Sixteen is not needed here(Please disregard the stray line above; the document begins here.)

Designing a nanobody against a Butyrivibrio DUF5082 protein

The target was a DUF5082 domain-containing protein from Butyrivibrio, possibly just one domain of it.

Target sequence: MGRHSEIHELEREIARCEEELRVLDSKERIIRRLQAEIADEVETPVKSYDMTLADGFRGTLESNAEDMKSQIYSETRRAQDHTSEFLSDMARARERIREHIEKCQRRIDHLWAEIEAESRNNAM

Starting nanobody, numbered sequentially like the target: DVQLQASGGGSVQAGGSLRLSCVASQNIDSFLDMGWYRQVPGSQRERVALIGKAYILYAGSVEGRFTISRDNAKNSIYLQMNNLKPEDSAVYYCRARGDGPYWGQGTQVTVSS

The two are predicted to dock like this:
Amino acid sequence: MGRHSEIHELEREIARCEEELRVLDSKERIIRRLQAEIADEVETPVKSYDMTLADGFRGTLESNAEDMKSQIYSETRRAQDHTSEFLSDMARARERIREHIEKCQRRIDHLWAEIEAESRNNAM
Amino acid sequence: DVQLQASGGGSVQAGGSLRLSCVASQNIDSFLDMGWYRQVPGSQRERVALIGKAYILYAGSVEGRFTISRDNAKNSIYLQMNNLKPEDSAVYYCRARGDGPYWGQGTQVTVSS
């Protein structure tokens, strides 16, 4: 593979990597928005809701409501923790993609330096 | 044919700031990326910063001090250079990557101690 052909292939690889980064950034934005909405609209109201309406008495209905409240909160927390782990994985993937782009850019720069050196030598 | 016009170079004292501009003769969305390289006489050009549509890369020696940005409406990229050091003195060249490499004419940056 000649130097110009290798440069072209590396540029196509960078373009593919950039599209992957764009997709990851779009998905992260959506996931973070949804995570914040769940915190504001589910976790906070559920955590702060007081099911104790009458002093000193808890009937079967109030006990069932407390159990449902606790279950909703627990399952929501588990889902939010899983989402946070996924966001961390996305951050690591973005970093590896950026490292790959940088490697491609270094190789392209090296290939152009070789092309320029050969052109200078031929002109001599 | 693509024309790149670089400007904003000059002389400053160490610790000072400069802002470089590069205007392209066409829509910069058509390029894979654009960036800045610099050259000291007798050395090869070295990469300073690159900006694509979804990535920015900096040389380690300038990270934290330089910021590259783009303005698609003005077909321009910029390099904000803060906390300049004498070793940053060089001719700075704007580069665009299209169907081949395109280079601007360069602008001199000189940092006095």
């Amino acid at each position: 593979m000649g130097r110009h052909s290798e440069i072209h292939e590396l540029e196509r690889e960078i373009a593919r990597c950039e599209e992957e980064l764009r997709v990851l950034d779009s998905k992260e934005r959506i996931i973070r928005r949804l995570q914040a909405e769940i915190a504001d609209e589910v976790e906070t109201p559920v955590k702060s809701y007081d099911m104790t309406l009458a002093d000193g008495f808890r009937g079967t209905l109030e006990s069932n409501a407390e159990d449902m409240k606790s279950q909703i909160y627990s399952e929501t927390r588990r889902a939010q923790d899983h989402t946070s782990e996924f966001l961390s994985d996305m951050a690591r993937a973005r970093e590896r993609i950026r490292e790959h782009i940088e490697k491609c850019q270094r190789r392209i720069d090296h290939l152009w330096a070789e092309i320029e050196a050969e052109s200078r030598n031929n002109a001599m | 044919d693509v024309q790149l016009q670089a400007s904003g170079g000059g002389s400053v004292q160490a610790g000072g700031s400069l802002r470089l501009s590069c205007v392209a003769s066409q829509n910069i969305d058509s390029f894979l990326d654009m960036g800045w390289y610099r050259q000291v006489p007798g050395s090869q050009r070295e990469r300073v910063a690159l900006i694509g549509k979804a990535y920015i890369l900096y040389a380690g020696s300038v990270e934290g001090r330089f910021t590259i940005s783009r303005d698609n409406a003005k077909n321009s990229i910029y390099l904000q250079m803060n906390n300049l050091k004498p070793e940053d003195s060089a001719v700075y060249y704007c580069r665009a990557r299209g169907d081949g490499p395109y280079w601007g004419q360069g602008t001199q940056v000189t940092v006095s101690s």

All structures and effects on binding described here came from a model's prediction and scoring of the interface, and none was measured.

The first design changed leucine 50 to tyrosine and lysine 53 to leucine, both in the nanobody's CDR2 loop. Leu50 had rested against the target's Gln105, and Lys53 had made a backbone hydrogen bond to its Glu18. The pair was predicted to be very harmful. The model could no longer place the nanobody reliably, perhaps because tyrosine crowded the interface or because a positive charge near Glu18 was missed.

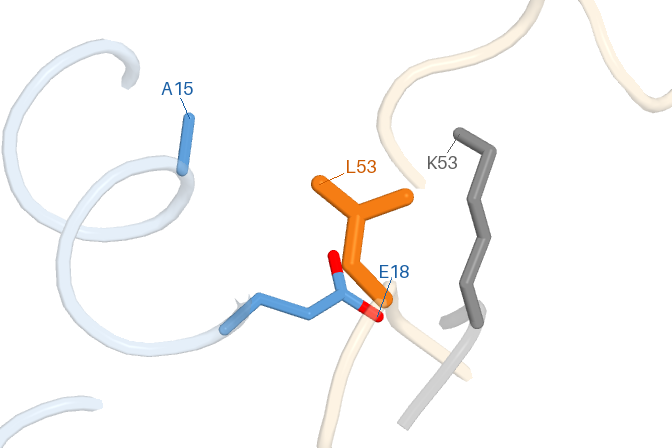
Lysine 53 to leucine, overlaid on the parent pose near target Ala15 and Glu18, with the old side chain gray, the new one orange and target residues blue. In every panel, a dashed line is a polar contact in that particular model; the text goes by what most predictions agree on, which may be fewer bonds.

Also in CDR2, the next design took tyrosine 55 to histidine and tyrosine 58 to isoleucine. Tyr55 had lain against the target's Ile14, Glu18 and Ile101 and hydrogen bonded to Gln105, while Tyr58 had no lasting contact. Predicted affinity decreased sharply, and no dependable pose emerged. Polar histidine may have suited the two target isoleucines poorly, though either mutation could have been responsible.

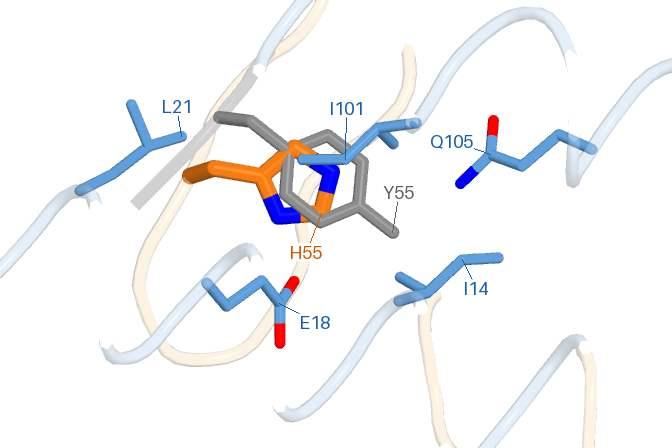
Tyrosine 55 to histidine, with target Ile14, Glu18, Ile101 and Gln105.

Then came tyrosine 55 to valine alone, removing the ring from that same patch. This design was far inferior by the score, and its placement was uncertain. Valine is hydrophobic but short, so it probably could not span the surface the ring had covered.

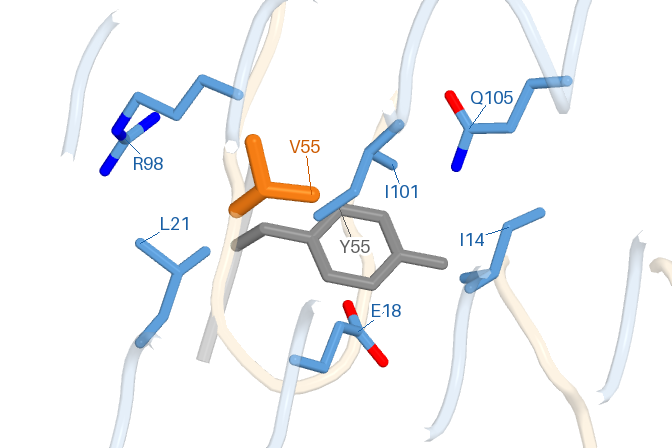
Tyrosine 55 to valine, with target Ile14, Glu18, Ile101 and Gln105.

Tyrosine 58 to isoleucine returned alongside arginine 97 to glutamate in CDR3. Arg97 had touched the target's Glu11 and hydrogen bonded to Gln105. Predicted affinity decreased steeply, with no trustworthy pose. A negative charge beside Glu11 was a plausible cause, but the mutation at 58 was never tested by itself.

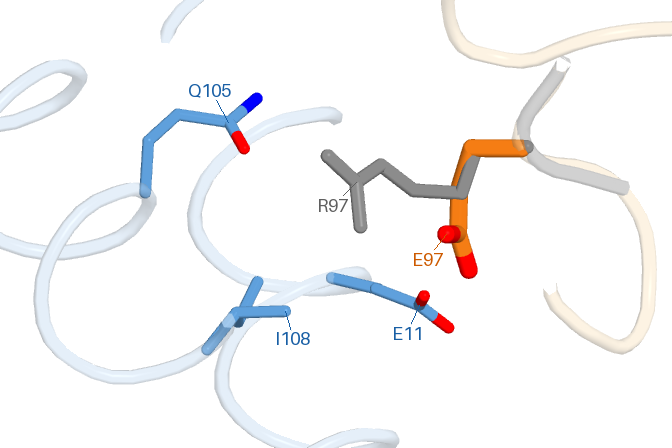
Arginine 97 to glutamate, overlaid on the parent pose near target Glu11, Gln105 and Ile108.

Another design changed only leucine 57 to lysine, where CDR2 leaned on the target's Glu102. The mutation was predicted to be strongly harmful, and the model found no convincing arrangement. Although Glu102 offered an opposite charge, the target's Arg98 and Ile101 were also nearby, and the spot may have needed a nonpolar side chain.

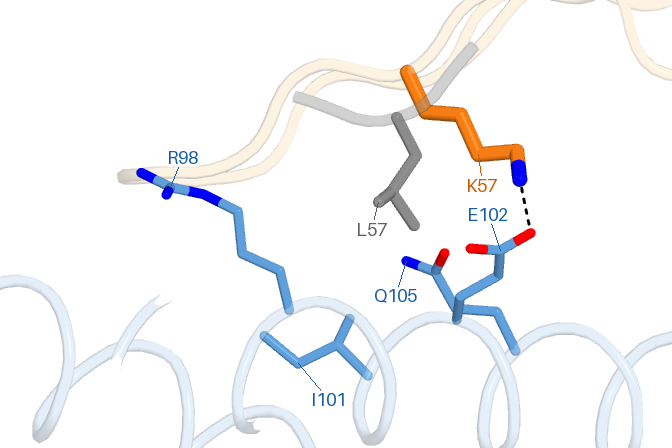
Leucine 57 to lysine, with target Arg98, Ile101 and Glu102.

Leucine 32 to lysine in CDR1 was then paired with aspartate 99 to histidine in CDR3. Leu32 had sat against the target's Glu11 and Ile14, and Asp99 had no consistent partner. By the score, the design was greatly inferior. Without a reliable pose, there were no contacts to explain why.

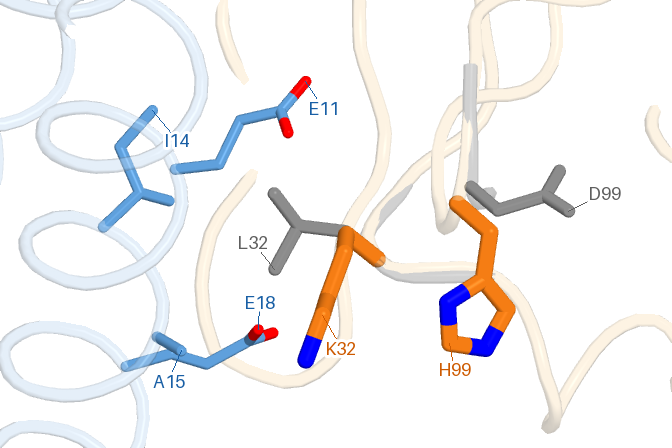
Leucine 32 to lysine and aspartate 99 to histidine, overlaid on the parent pose near target Glu11 and Ile14.

Leucine 32 to lysine appeared again with glycine 52 to lysine, at a CDR2 position that had only grazed the target's Glu18. This combination was predicted to be harmless, about level with the parent sequence. Lys32 formed a salt bridge with the target's Glu11, Lys52 formed one with Glu18, and Tyr55 gained a hydrogen bond to Glu18. However, the backbone bonds from nanobody residues 53 and 54 to Glu18 disappeared, as did the bond from Asp33 to Gln105. Gains and losses apparently cancelled, and the starting nanobody remained the parent sequence.

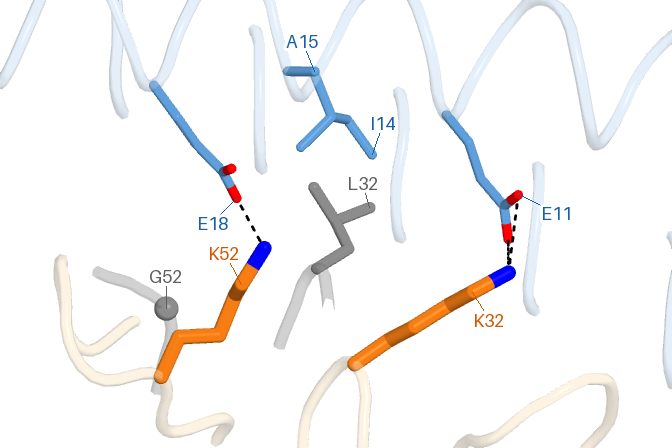
Leucine 32 to lysine and glycine 52 to lysine, with target Glu11, Ile14 and Glu18.

In CDR1, leucine 32 to tryptophan was combined with aspartate 33 to leucine, replacing the contacts of Leu32 with the target's Glu11 and Ile14 and the hydrogen bond of Asp33 to Gln105. Predicted affinity decreased greatly, and the pose became unreliable. Tryptophan may have been too bulky, or leucine too nonpolar beside Gln105.

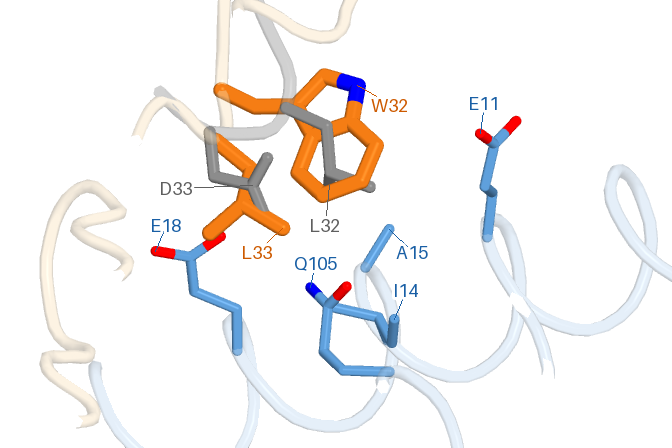
Leucine 32 to tryptophan and aspartate 33 to leucine, overlaid on the parent pose near target Glu11, Ile14 and Gln105.

Next was tyrosine 55 to phenylalanine, which removed just the hydroxyl from the residue bonded to the target's Gln105. It was predicted to be helpful, and this design became the parent sequence. Phe55 lay against the target's Glu18 and Ile101, without the Ile14 contact or the hydrogen bond. Elsewhere, Leu32 left the target's Ile14, and Arg97 traded its bond to Gln105 for contact with Ile108. Taken with the valine result, this suggested that the large hydrophobic ring mattered and the hydroxyl was dispensable.

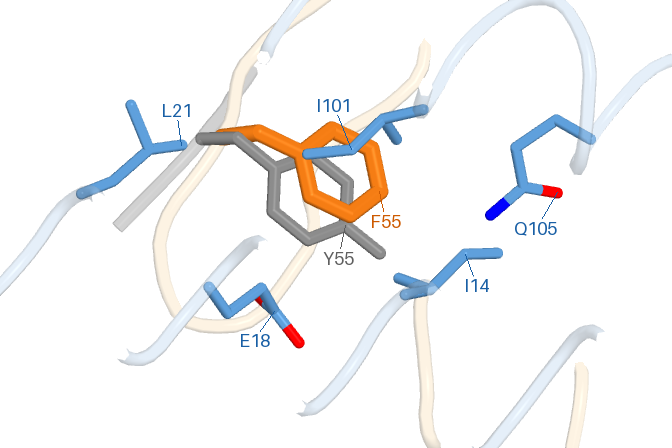
Tyrosine 55 to phenylalanine, with target Ile14, Glu18, Ile101 and Gln105.

On that background came aspartate 33 to arginine in CDR1 and alanine 54 to tyrosine in CDR2. Asp33 had bonded to the target's Gln105, while Ala54 had touched Glu18 and Arg22 and made a backbone bond to Glu18. Predicted affinity increased, and both mutations were carried forward. Arg33 kept the Gln105 bond, reached Ile14 and formed a salt bridge with Glu11. Tyr54 kept alanine's contacts and added the target's Leu21, which Phe55 now touched too, although the nanobody's Arg95 lost a salt bridge to Asp109. Better charge matching and wider packing could each have contributed.

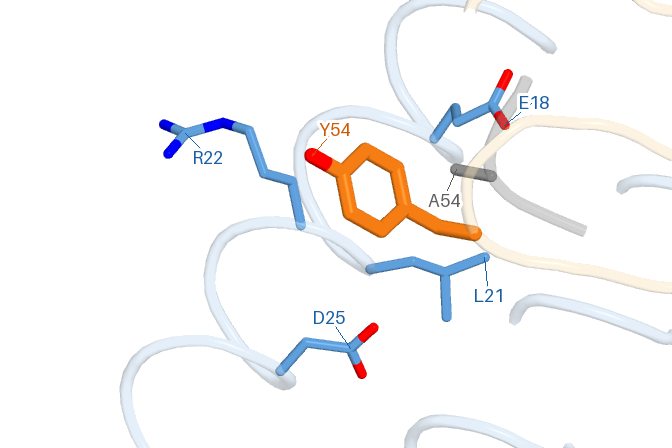
Alanine 54 to tyrosine, with target Glu18, Leu21 and Arg22.

The following design changed phenylalanine 31 to lysine in CDR1 and arginine 97 to isoleucine in CDR3. Phe31 had no regular contact, and Arg97 rested on the target's Glu11. Predicted affinity was essentially unchanged, so the parent sequence stayed. Lys31 found no partner, and Ile97 only brushed the target's Glu11 and Gln105. The nanobody's Arg95 regained Asp109, while its Arg45 lost a salt bridge to the target's Glu116 and its Trp103 bonded there instead. Arginine at 97 seemed unnecessary in this background.

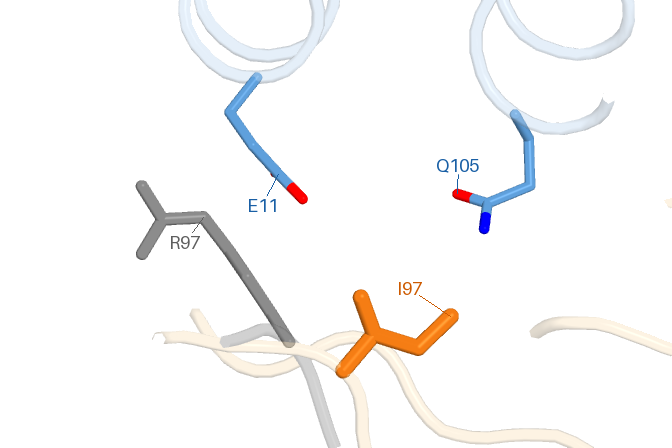
Arginine 97 to isoleucine, with target Glu11 and Gln105.

Back in CDR2, lysine 53 to arginine was joined by tyrosine 54 to aspartate. Both old residues had backbone bonds to the target's Glu18, and Tyr54 also covered Leu21 and Arg22. The design was inferior by the score. The backbone bonds survived, but the Leu21 contact was lost, and Arg53 sat near the target's Arg22 and Asp54 near its Glu18. Those like charges probably repelled.

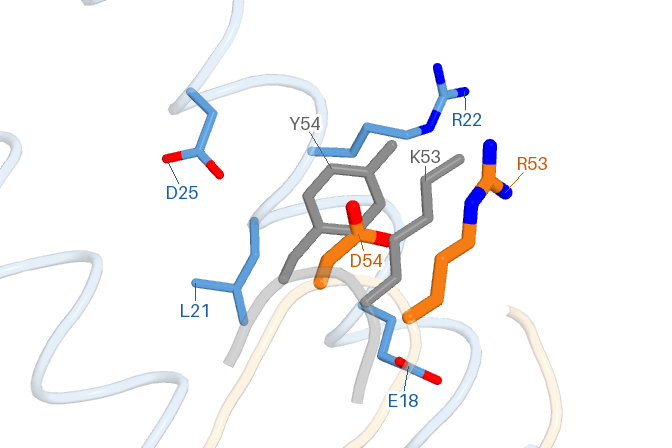
Lysine 53 to arginine and tyrosine 54 to aspartate, with target Glu18, Leu21 and Arg22.

Tyrosine 54 to aspartate was then made alone, taking away the same ring. It was predicted to be very harmful. Asp54 still touched the target's Glu18 and Arg22, but missed Leu21 and put a negative charge beside Glu18, which likely accounted for the loss. The contacts did not explain why the version with Arg53 had suffered less.

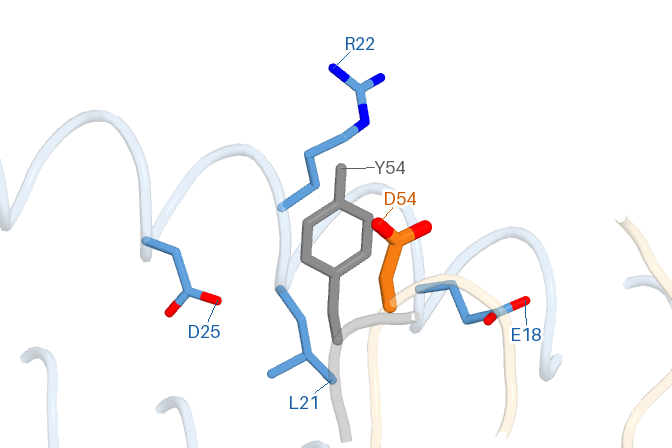
Tyrosine 54 to aspartate, with target Glu18, Leu21 and Arg22.

Another CDR2 design took glycine 52 to tryptophan and tyrosine 54 to histidine. Gly52 had scarcely reached the target's Glu18, and Tyr54 had covered Glu18, Leu21 and Arg22. Predicted affinity decreased. The nanobody shifted, with Trp52 against the target's Glu18 and Ile101, and His54 over by Asp25 and Arg94. Arg33 gained a salt bridge to Glu18 but lost Ile14 and Gln105, and the framework's Tyr37 lost its hydrogen bond to the target's Asp109. A large ring in glycine's place may have pushed the nanobody aside, though the mutations were not separated.

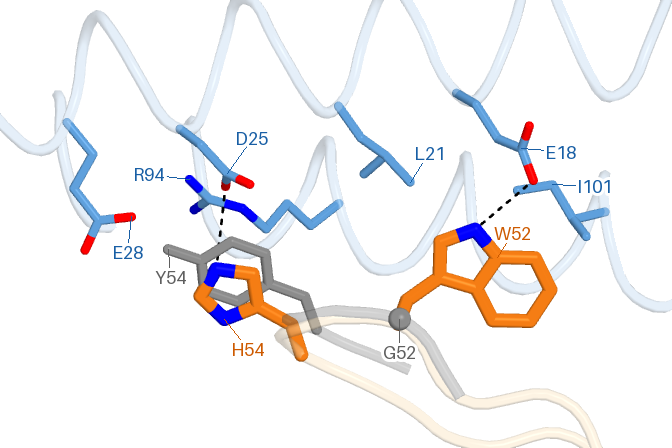
Glycine 52 to tryptophan and tyrosine 54 to histidine, with the parent overlaid on the new pose near target Glu18, Asp25, Arg94 and Ile101.

Phenylalanine 31 to tyrosine, at the CDR1 position without a partner, came with tyrosine 54 to arginine, over the target's Leu21 and Arg22. The pair was predicted to be harmless and was not adopted. Tyr31 made no lasting contact. Arg54 kept the backbone bond to the target's Glu18, lay along Leu21 and Arg22, and formed a salt bridge with Asp25. Its long side chain apparently stood in for the ring as aspartate could not.

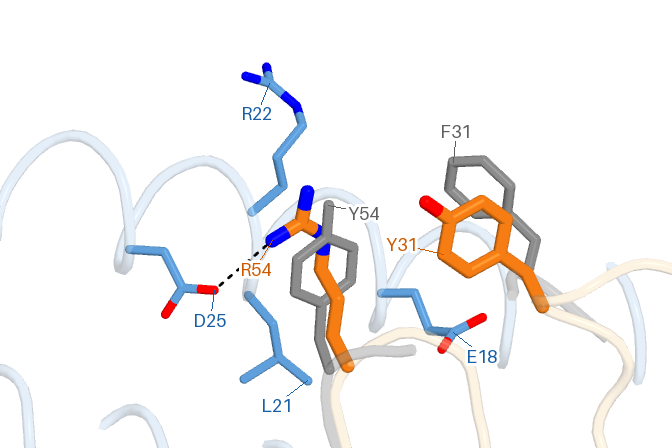
Phenylalanine 31 to tyrosine and tyrosine 54 to arginine, with target Glu18, Leu21, Arg22 and Asp25.

In CDR3, arginine 97 to isoleucine was paired with proline 101 to leucine. Arg97 had rested on the target's Glu11, and Pro101 on its Trp112 and Glu116. This design was superior by the score, and both mutations were kept. Leu101 lay against Trp112, while Ile97 again only brushed Glu11 and Gln105. The nanobody's Phe55 regained Ile14, its Arg95 regained Asp109, and its Arg45 lost Glu116. Since Ile97 had brought no gain alongside Lys31, leucine against the tryptophan ring was the likelier cause, though it was never tried alone.

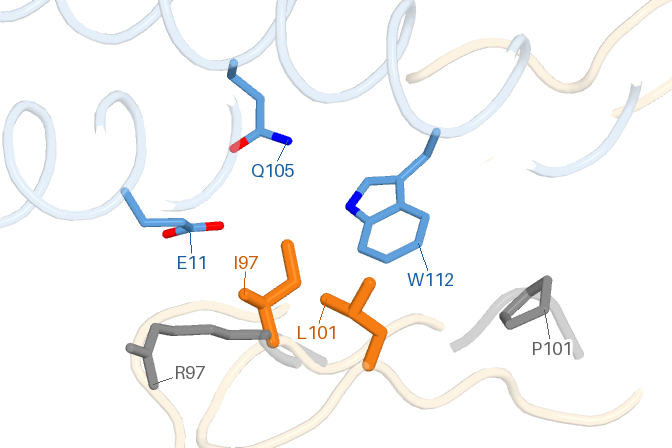
Arginine 97 to isoleucine and proline 101 to leucine, with the parent overlaid on the new pose near target Glu11, Gln105 and Trp112.

That design was the best overall, with a confidently modelled interface and a predicted affinity far above the start. It carried Arg33, Tyr54, Phe55, Ile97 and Leu101.

Final sequence: DVQLQASGGGSVQAGGSLRLSCVASQNIDSFLRMGWYRQVPGSQRERVALIGKYFILYAGSVEGRFTISRDNAKNSIYLQMNNLKPEDSAVYYCRAIGDGLYWGQGTQVTVSS

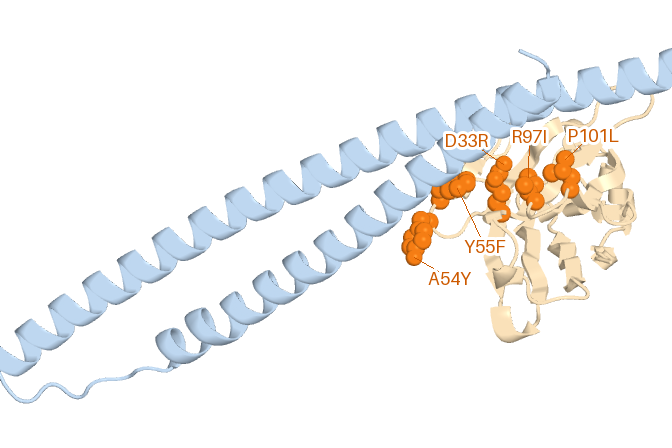
The final complex, with the target pale blue, the nanobody pale orange and the side chains that differ from the start as orange spheres.

Overall, the predictions favored a binder that covered this helical target's hydrophobic spots and met its acidic residues with positive charge. They favored phenylalanine at nanobody position 55, over the target's Ile14, Leu21 and Ile101, and a large residue such as tyrosine or arginine at 54, with backbone bonds from 53 and 54 to Glu18. The best design set leucines at 50, 57 and 101 against the target's Gln105, Glu102 and Trp112. Its Arg33 paired with the target's Glu11, Arg47 with Glu102 and Asp109, and Arg95 with Asp109, which also took a hydrogen bond from Tyr37. The predictions argued against a small side chain at 55, lysine at 57 and a negative charge at 54, and less certainly against glutamate at 97 or bulky rings at 32, 50 and 52.